Biochemist: The target is a bacterial response regulatory domain-containing protein.

Target sequence: MAKVLFIDDRLDEVIRQWQSSGCASNHELLPLEPFDSIERTCQMVNTFEPDVILIGYGLGKPDITGADVIRSLHEGGYSGYIIANSGSGTEQFNRAGVEIDGTANRSPRDLQKVVNNLTERRREK

Starting nanobody: QVQLVESGGGSVQAGGSLRLSCAASGNISSIKFMGWFRQGPGKEREGVASIYTSLGFTYYTDSVKGRFTISQDNAKNTIYLQMNSLKPEDTAMYFCAGLRLAAALVYLPDLWDYWGRGTQVTVSS

In silico complex, binder last:
Amino acid sequence: MAKVLFIDDRLDEVIRQWQSSGCASNHELLPLEPFDSIERTCQMVNTFEPDVILIGYGLGKPDITGADVIRSLHEGGYSGYIIANSGSGTEQFNRAGVEIDGTANRSPRDLQKVVNNLTERRREK
Amino acid sequence: QVQLVESGGGSVQAGGSLRLSCAASGNISSIKFMGWFRQGPGKEREGVASIYTSLGFTYYTDSVKGRFTISQDNAKNTIYLQMNSLKPEDTAMYFCAGLRLAAALVYLPDLWDYWGRGTQVTVSS
Repeated sequence: MAKVLFIDDRLDEVIRQWQSSGCASNHELLPLEPFDSIERTCQMVNTFEPDVILIGYGLGKPDITGADVIRSLHEGGYSGYIIANSGSGTEQFNRAGVEIDGTANRSPRDLQKVVNNLTERRREK
Repeated sequence: QVQLVESGGGSVQAGGSLRLSCAASGNISSIKFMGWFRQGPGKEREGVASIYTSLGFTYYTDSVKGRFTISQDNAKNTIYLQMNSLKPEDTAMYFCAGLRLAAALVYLPDLWDYWGRGTQVTVSS
């Protein structure tokens, strides 16, 4: 059972992906449109305490990318997993110098696999 | 400003039904989720049900699943909570809430932006 924070400017697509993955029966979702302020996003992370953050690189705001969010989360001590949710998104994150634990590729099947696999890895630690 | 006005509370015997309404007015175009929270005597405020207004997806806390139904009428900017098979533990002040962020988790009241004044529901044995 995982707590999943899903940050994306296209919430209808994220919620459809979540529902189609079957994750809703065993996992909790907090879908989040990005704010103008990274600080508000960090407050939601501290309140929700996600096991997994799914995040896009382009967030529909000219001054905030997924990499900026990840960087602030790491500086704030976030210790969970971070998953890119884009078909081409890992390259942009790598160029921005932030680490990603996997990808969901905007695919319900990949989302299910990633969430289940990370839950198993957490249990083994 | 956003205003949320609840109605439909009252007293009922266990096993009975009530229907709550919440009308939203003002600058409501930014609201992504609407929902119901409750606060019983000596307890913290807890989520009951929420709805993603764009697609109509619903979430329920476990204690009300199968008994309560959240619904919406977007033409009237109103949500409803149909409460069936009421139990004494459902006794609480029920609050309507609105959220600009797309949050599916009803147990995170600190994240919700707008709140009604509440309507009392009392269920007697």

Structural biologist: Every structure and outcome here is a prediction, with no measured affinity behind it.

Biochemist: Numbering sequentially along each chain, what does A104R do in the nanobody's CDR3?

Structural biologist: A104 only grazes the target's L30 and P31, on a strand. The mutation is expected to hurt badly, and the mutant has no reliable docking position. Light contact need not mean spare room: arginine is probably too long and too charged for this nonpolar spot.

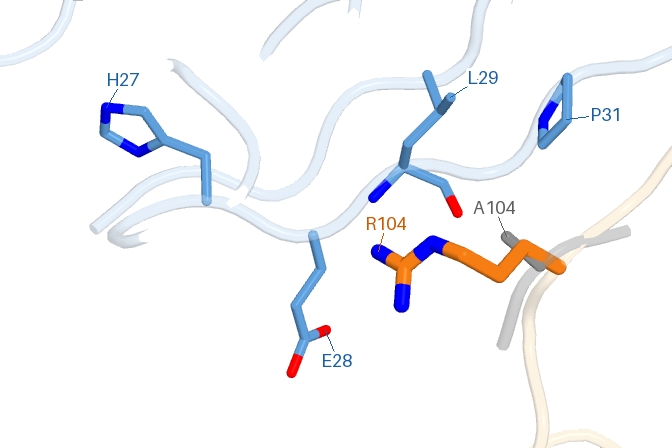
A104R laid onto the earlier design's pose near target H27, E28, L29 and P31, with the old side chain gray, the new one orange and target residues blue. Throughout, dashed lines are the polar contacts of just the one model drawn; the description keeps to bonds found in a majority of the models.

Biochemist: What about L55N, in CDR2?

Structural biologist: L55 rests against D12 and R16 on a target helix. Asparagine is disfavored by the calculation, and the complex is too uncertain to assign contacts. Charged residues have nonpolar stretches in their side chains too, and leucine may cover those better than a small amide can.

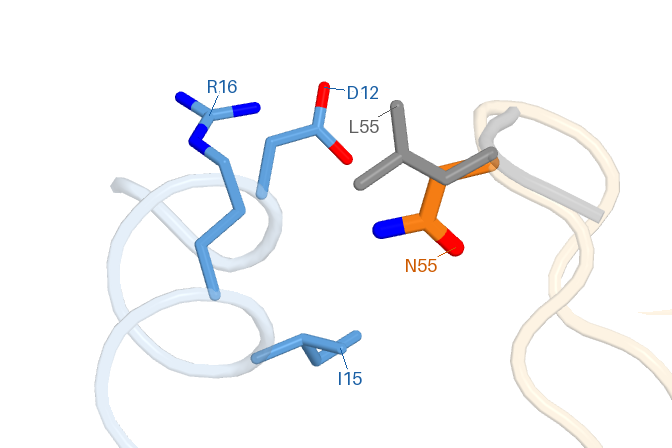
L55N with target D12, I15 and R16.

Biochemist: And S54T together with Y107L?

Structural biologist: S54 in CDR2 hydrogen-bonds to the target's D12, while Y107 in CDR3 just brushes the target's E28. The pair is a predicted loss, without a dependable pose. Threonine keeps a hydroxyl but adds a methyl that could crowd it, and leucine gives up both ring and hydroxyl. Either could be responsible.

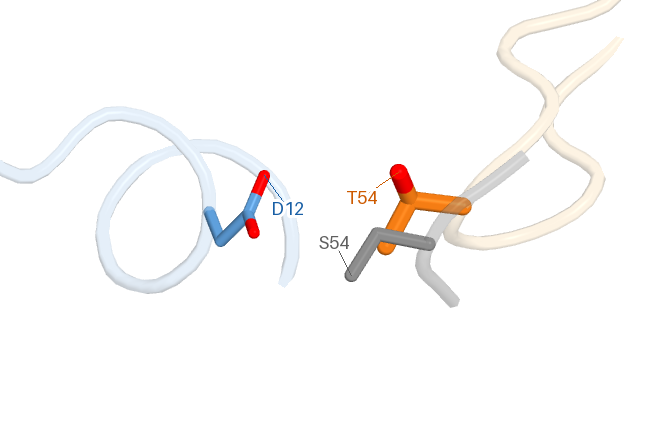
S54T with target D12.

Biochemist: How does L111N fare?

Structural biologist: L111, in CDR3, lies against M44 on another target helix. This mutant outperforms the start in silico and becomes the running best. N111 makes only glancing contact with the target's R40, and the binder's L105 loses its packing on target F48. Those contacts don't explain the gain, though the loop may be settling differently.

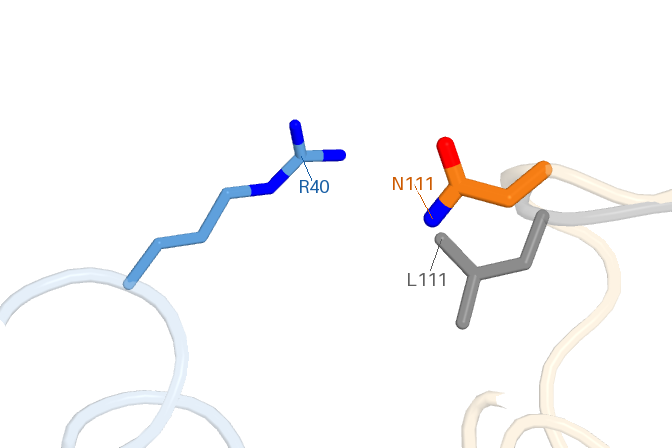
L111N near target R40, with the old binder laid onto the new pose.

Biochemist: With N111 carried forward, what happens with F57L plus A104R?

Structural biologist: In the running best, F57 of CDR2 spreads across the target's I15, W18, Q19 and L29, and A104 forms a backbone-to-backbone hydrogen bond with target P31. The calculation strongly disfavors the combination and finds no convincing placement. Leucine would cover less of that patch than a phenyl ring, but A104R is already a heavy predicted loss in the starting design, so F57L cannot be judged from this.

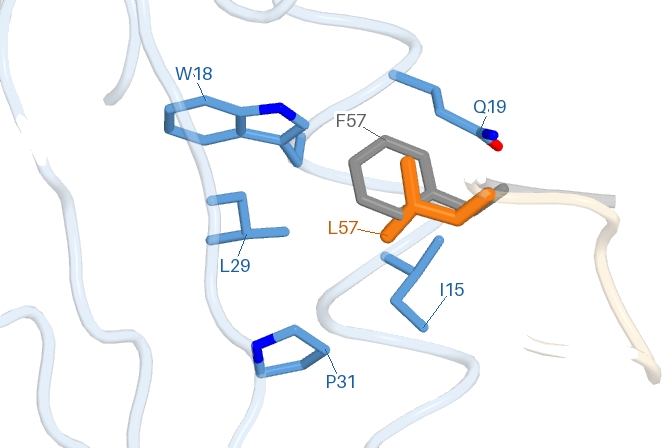
F57L with target I15, W18, Q19, L29 and P31.

Biochemist: Then what about A104R alone on the running best?

Structural biologist: That keeps F57 and changes only the alanine whose backbone bonds to target P31. It is again a large predicted loss, with the binding mode unresolved. Where main chains come this close, a bulky side chain probably pushes them apart. Arginine alone could therefore account for the double mutant's result.

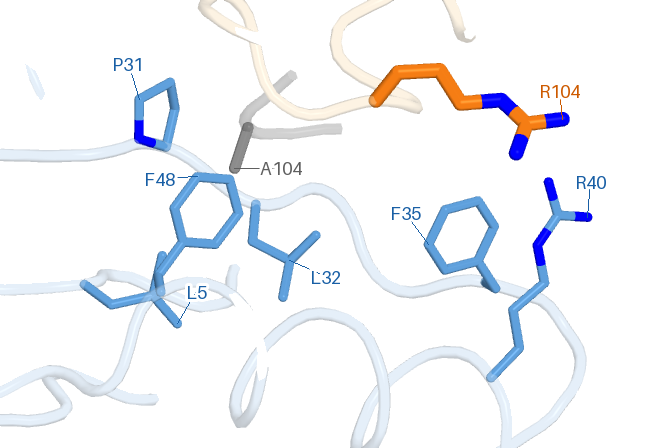
A104R laid onto the earlier design's pose among target L5, P31, L32, F35, R40 and F48.

Biochemist: What comes of L105I with Y107D, both in CDR3?

Structural biologist: L105 sits against the target's M44. Y107 now hydrogen-bonds to target E28 and leans on L30. Together the mutations are expected to hurt severely, and no trustworthy pose emerges. Aspartate would remove the ring and bring a negative charge near E28, while isoleucine branches closer to the backbone and might strain the loop. Their effects can't be separated here.

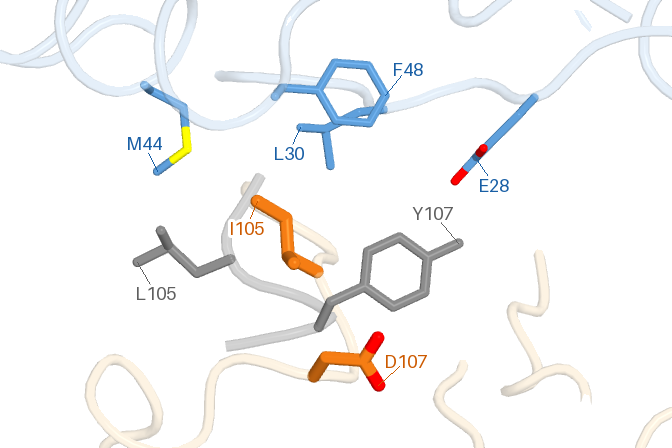
L105I and Y107D with target E28, L30, M44 and F48.

Biochemist: And Y107F by itself?

Structural biologist: It retains the ring that lies on target L30 and deletes the hydroxyl that bonds to E28. The mutant underperforms in silico, and its placement is uncertain. Since only that hydroxyl is missing, I infer that the hydrogen bond matters and that a ring alone is not enough.

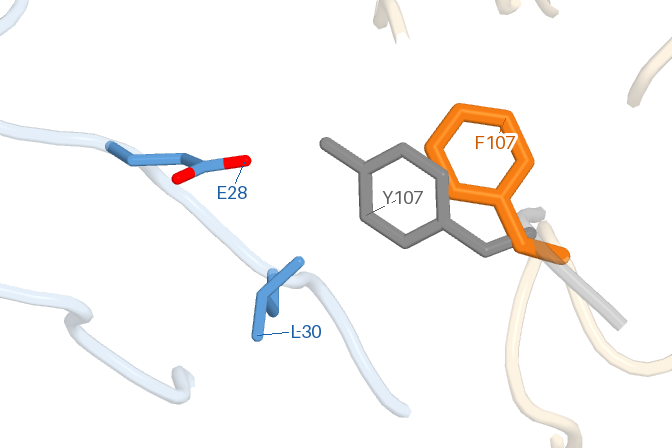
Y107F with target E28 and L30.

Biochemist: What do Y59W and A103M do together?

Structural biologist: Y59, at the end of CDR2, hydrogen-bonds to the backbone of target L29 and packs against L30. A103, in CDR3, touches F35 in a target loop. The pair is a predicted gain, so both mutations enter the running best. W59 hydrogen-bonds to target E28 and lies against E28 and L30, M103 reaches E33 as well as F35, and the binder's L105 regains F48. Larger side chains plausibly cover more surface, but this mutant alone can't say which one matters.

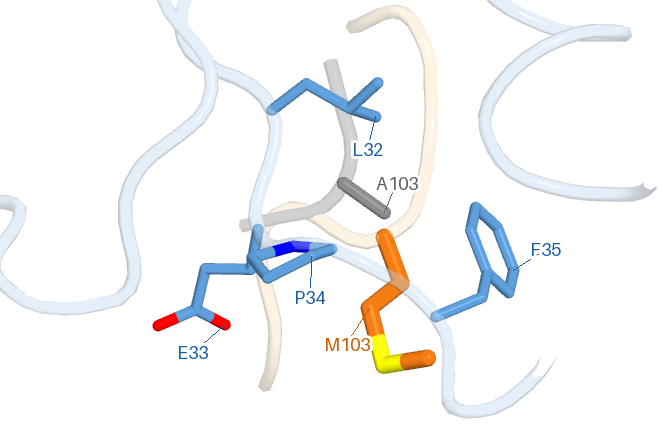
A103M with target L32, E33, P34 and F35.

Biochemist: What if M103A puts the alanine back?

Structural biologist: That removes the methionine lying on target E33 and F35, and leaves W59 in place. The calculation is essentially indifferent, so the running best keeps M103. Alanine still touches F35, although the neighboring binder residue A102 loses its packing and a backbone hydrogen bond with E33. Methionine thus seems dispensable, which points to W59 as the main source of the earlier gain.

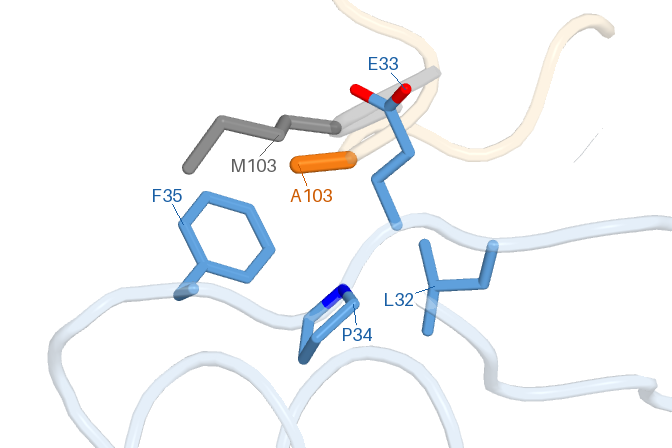
M103A with target L32, E33, P34 and F35.

Biochemist: How about L105H?

Structural biologist: L105 now nestles against M44, T47 and F48 on the target helix. Histidine is expected to hurt. It keeps only F48 of those partners, and CDR2 shifts as well. W59 trades target E28 for the L29 backbone and P31, F57 picks up Q19, and L55 loses a backbone hydrogen bond to Q19. A flat, polar imidazole probably fits this largely hydrophobic patch less well than leucine.

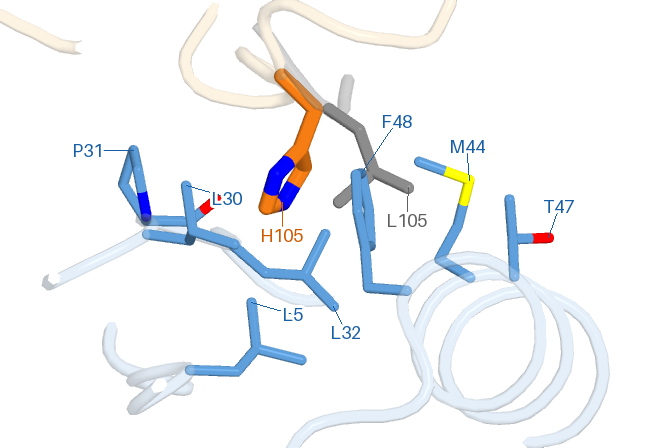
L105H with target L5, L30, P31, L32, M44, T47 and F48.

Biochemist: What does the calculation make of L101R?

Structural biologist: L101, in CDR3, has only slight contact with target E33. Arginine is favored by the calculation and joins the running best. R101 hydrogen-bonds to the backbone of target E33 and P34 and packs along E33 and F35. Its length and hydrogen-bond donors seem to suit the loop's carbonyls, enough to outweigh the like charge of nearby target K61.

Elsewhere, the binder's F33 gains target L11, F57 gains Q19, W59 moves from E28 to the L29 backbone, and L55 loses its backbone bond to Q19. Much the same CDR2 shift accompanies L105H, so it is unlikely to explain either outcome.

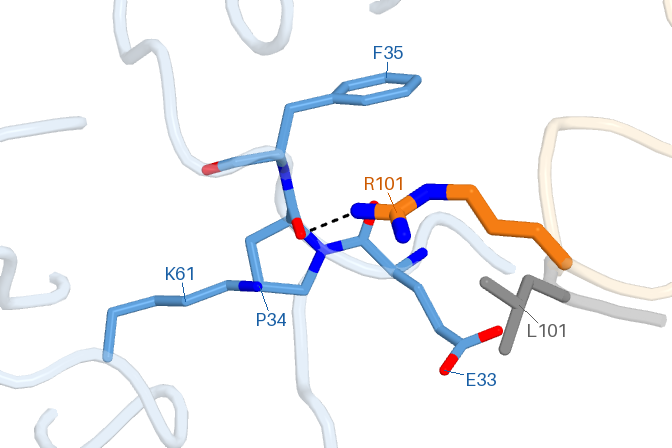
L101R with target E33, P34, F35 and K61.

Biochemist: With R101 in place, what about A102R next door?

Structural biologist: A102 is tucked against the target's L11, P31 and E33, and its backbone hydrogen-bonds to E33, including to that residue's main chain. A large loss is predicted, and the mutant cannot be placed with confidence. A nearby glutamate might seem to invite arginine, but this site looks too tight. As at binder position 104, a small side chain probably lets the backbones meet.

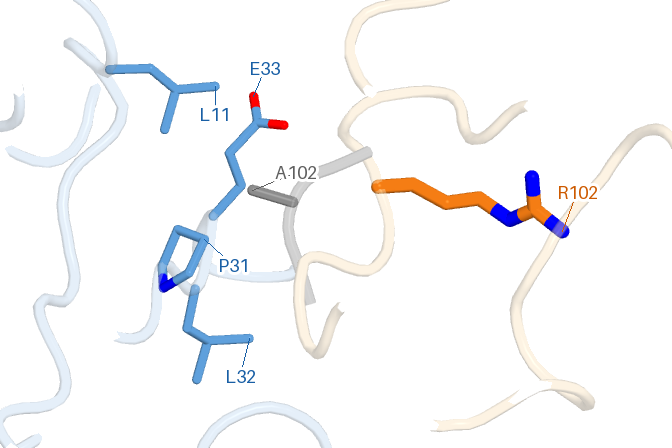
A102R laid onto the earlier design's pose with target L11, P31, L32 and E33.

Biochemist: Back in CDR2, what is the result for Y52I?

Structural biologist: Y52 lies over the target's L11, D12 and I15 and hydrogen-bonds to D12. Isoleucine underperforms by a wide margin in silico, leaving no credible pose. It is hydrophobic, but shorter and without a hydroxyl, so it likely sacrifices both the broad packing and the polar anchor.

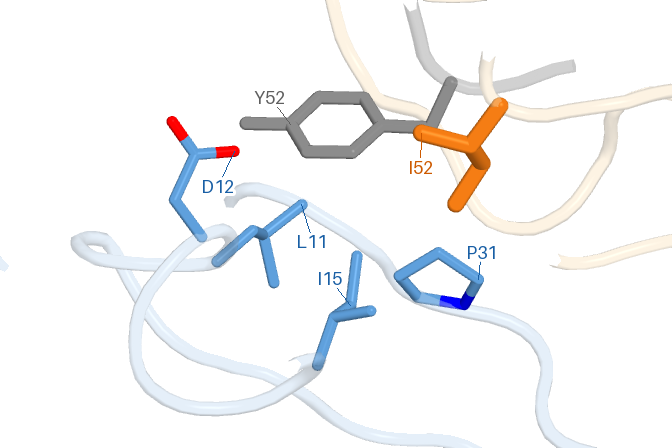
Y52I with target L11, D12, I15 and P31.

Biochemist: And F57D?

Structural biologist: F57 covers target I15, W18, Q19 and L29, where the helix meets the strand. Aspartate is heavily disfavored by the calculation, and the docking becomes unreliable. A small carboxylate would leave that mostly nonpolar patch uncovered, and would be costly to pull out of water without a charged partner.

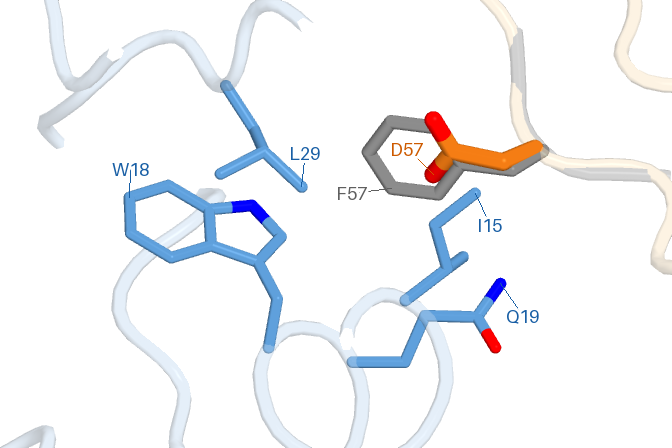
F57D laid onto the earlier design's pose with target I15, W18, Q19 and L29.

Biochemist: What about F33L combined with Y107Q?

Structural biologist: The binder's F33, in CDR1, presses on target L11 and P31. Y107 hydrogen-bonds to target E28 and packs against L30 and F48. The pair is expected to hurt greatly, with no well-defined complex to inspect. Glutamine can donate a hydrogen bond, but both mutations remove an aromatic ring from a nonpolar contact. That is a plausible cause, though neither can be blamed individually.

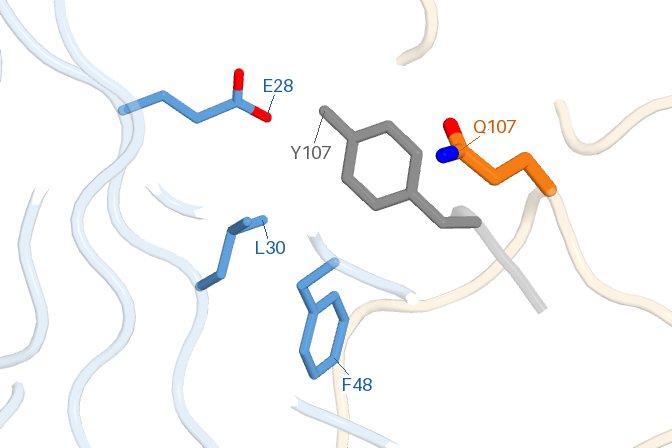
Y107Q with target E28, L30 and F48.

Biochemist: Which design comes out best overall?

Structural biologist: The one carrying Y59W, L101R, A103M and L111N. It far outperforms the start in silico, although its predicted interface is only moderately confident.

Final nanobody: QVQLVESGGGSVQAGGSLRLSCAASGNISSIKFMGWFRQGPGKEREGVASIYTSLGFTWYTDSVKGRFTISQDNAKNTIYLQMNSLKPEDTAMYFCAGLRRAMALVYLPDNWDYWGRGTQVTVSS

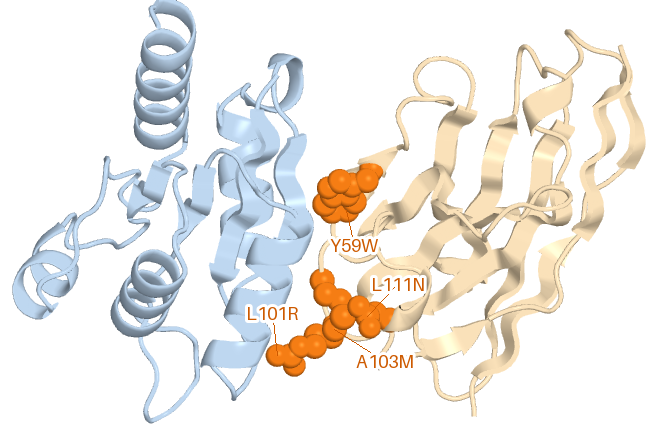
The whole final complex, with the target pale blue, the binder pale orange and the side chains that differ from the start as orange spheres.

Biochemist: So what does this target want from a binder?

Structural biologist: Along the target helix from L11 to Q19, the predictions favor broad nonpolar cover with hydroxyls aimed at D12. The binder supplies this through Y52, L55 and F57, with S54 also bonding to D12 and F33 touching L11. On the target strand they favor large rings that can donate hydrogen bonds: W59 to the L29 backbone and Y107 to E28.

At the target's E33 loop, they favor a long donor at binder position 101, while 103 accepts alanine or methionine. The binder's K32 forms a salt bridge with E33, though no mutant tests it. Alanine is preferred over arginine at binder positions 102 and 104, and leucine over histidine at 105. Asparagine is favored over leucine at 111, for unclear reasons.

By these predictions, avoid bulky charged side chains where the backbones approach closely, avoid small polar replacements for L55 and F57, and keep the tyrosines at 52 and 107 intact.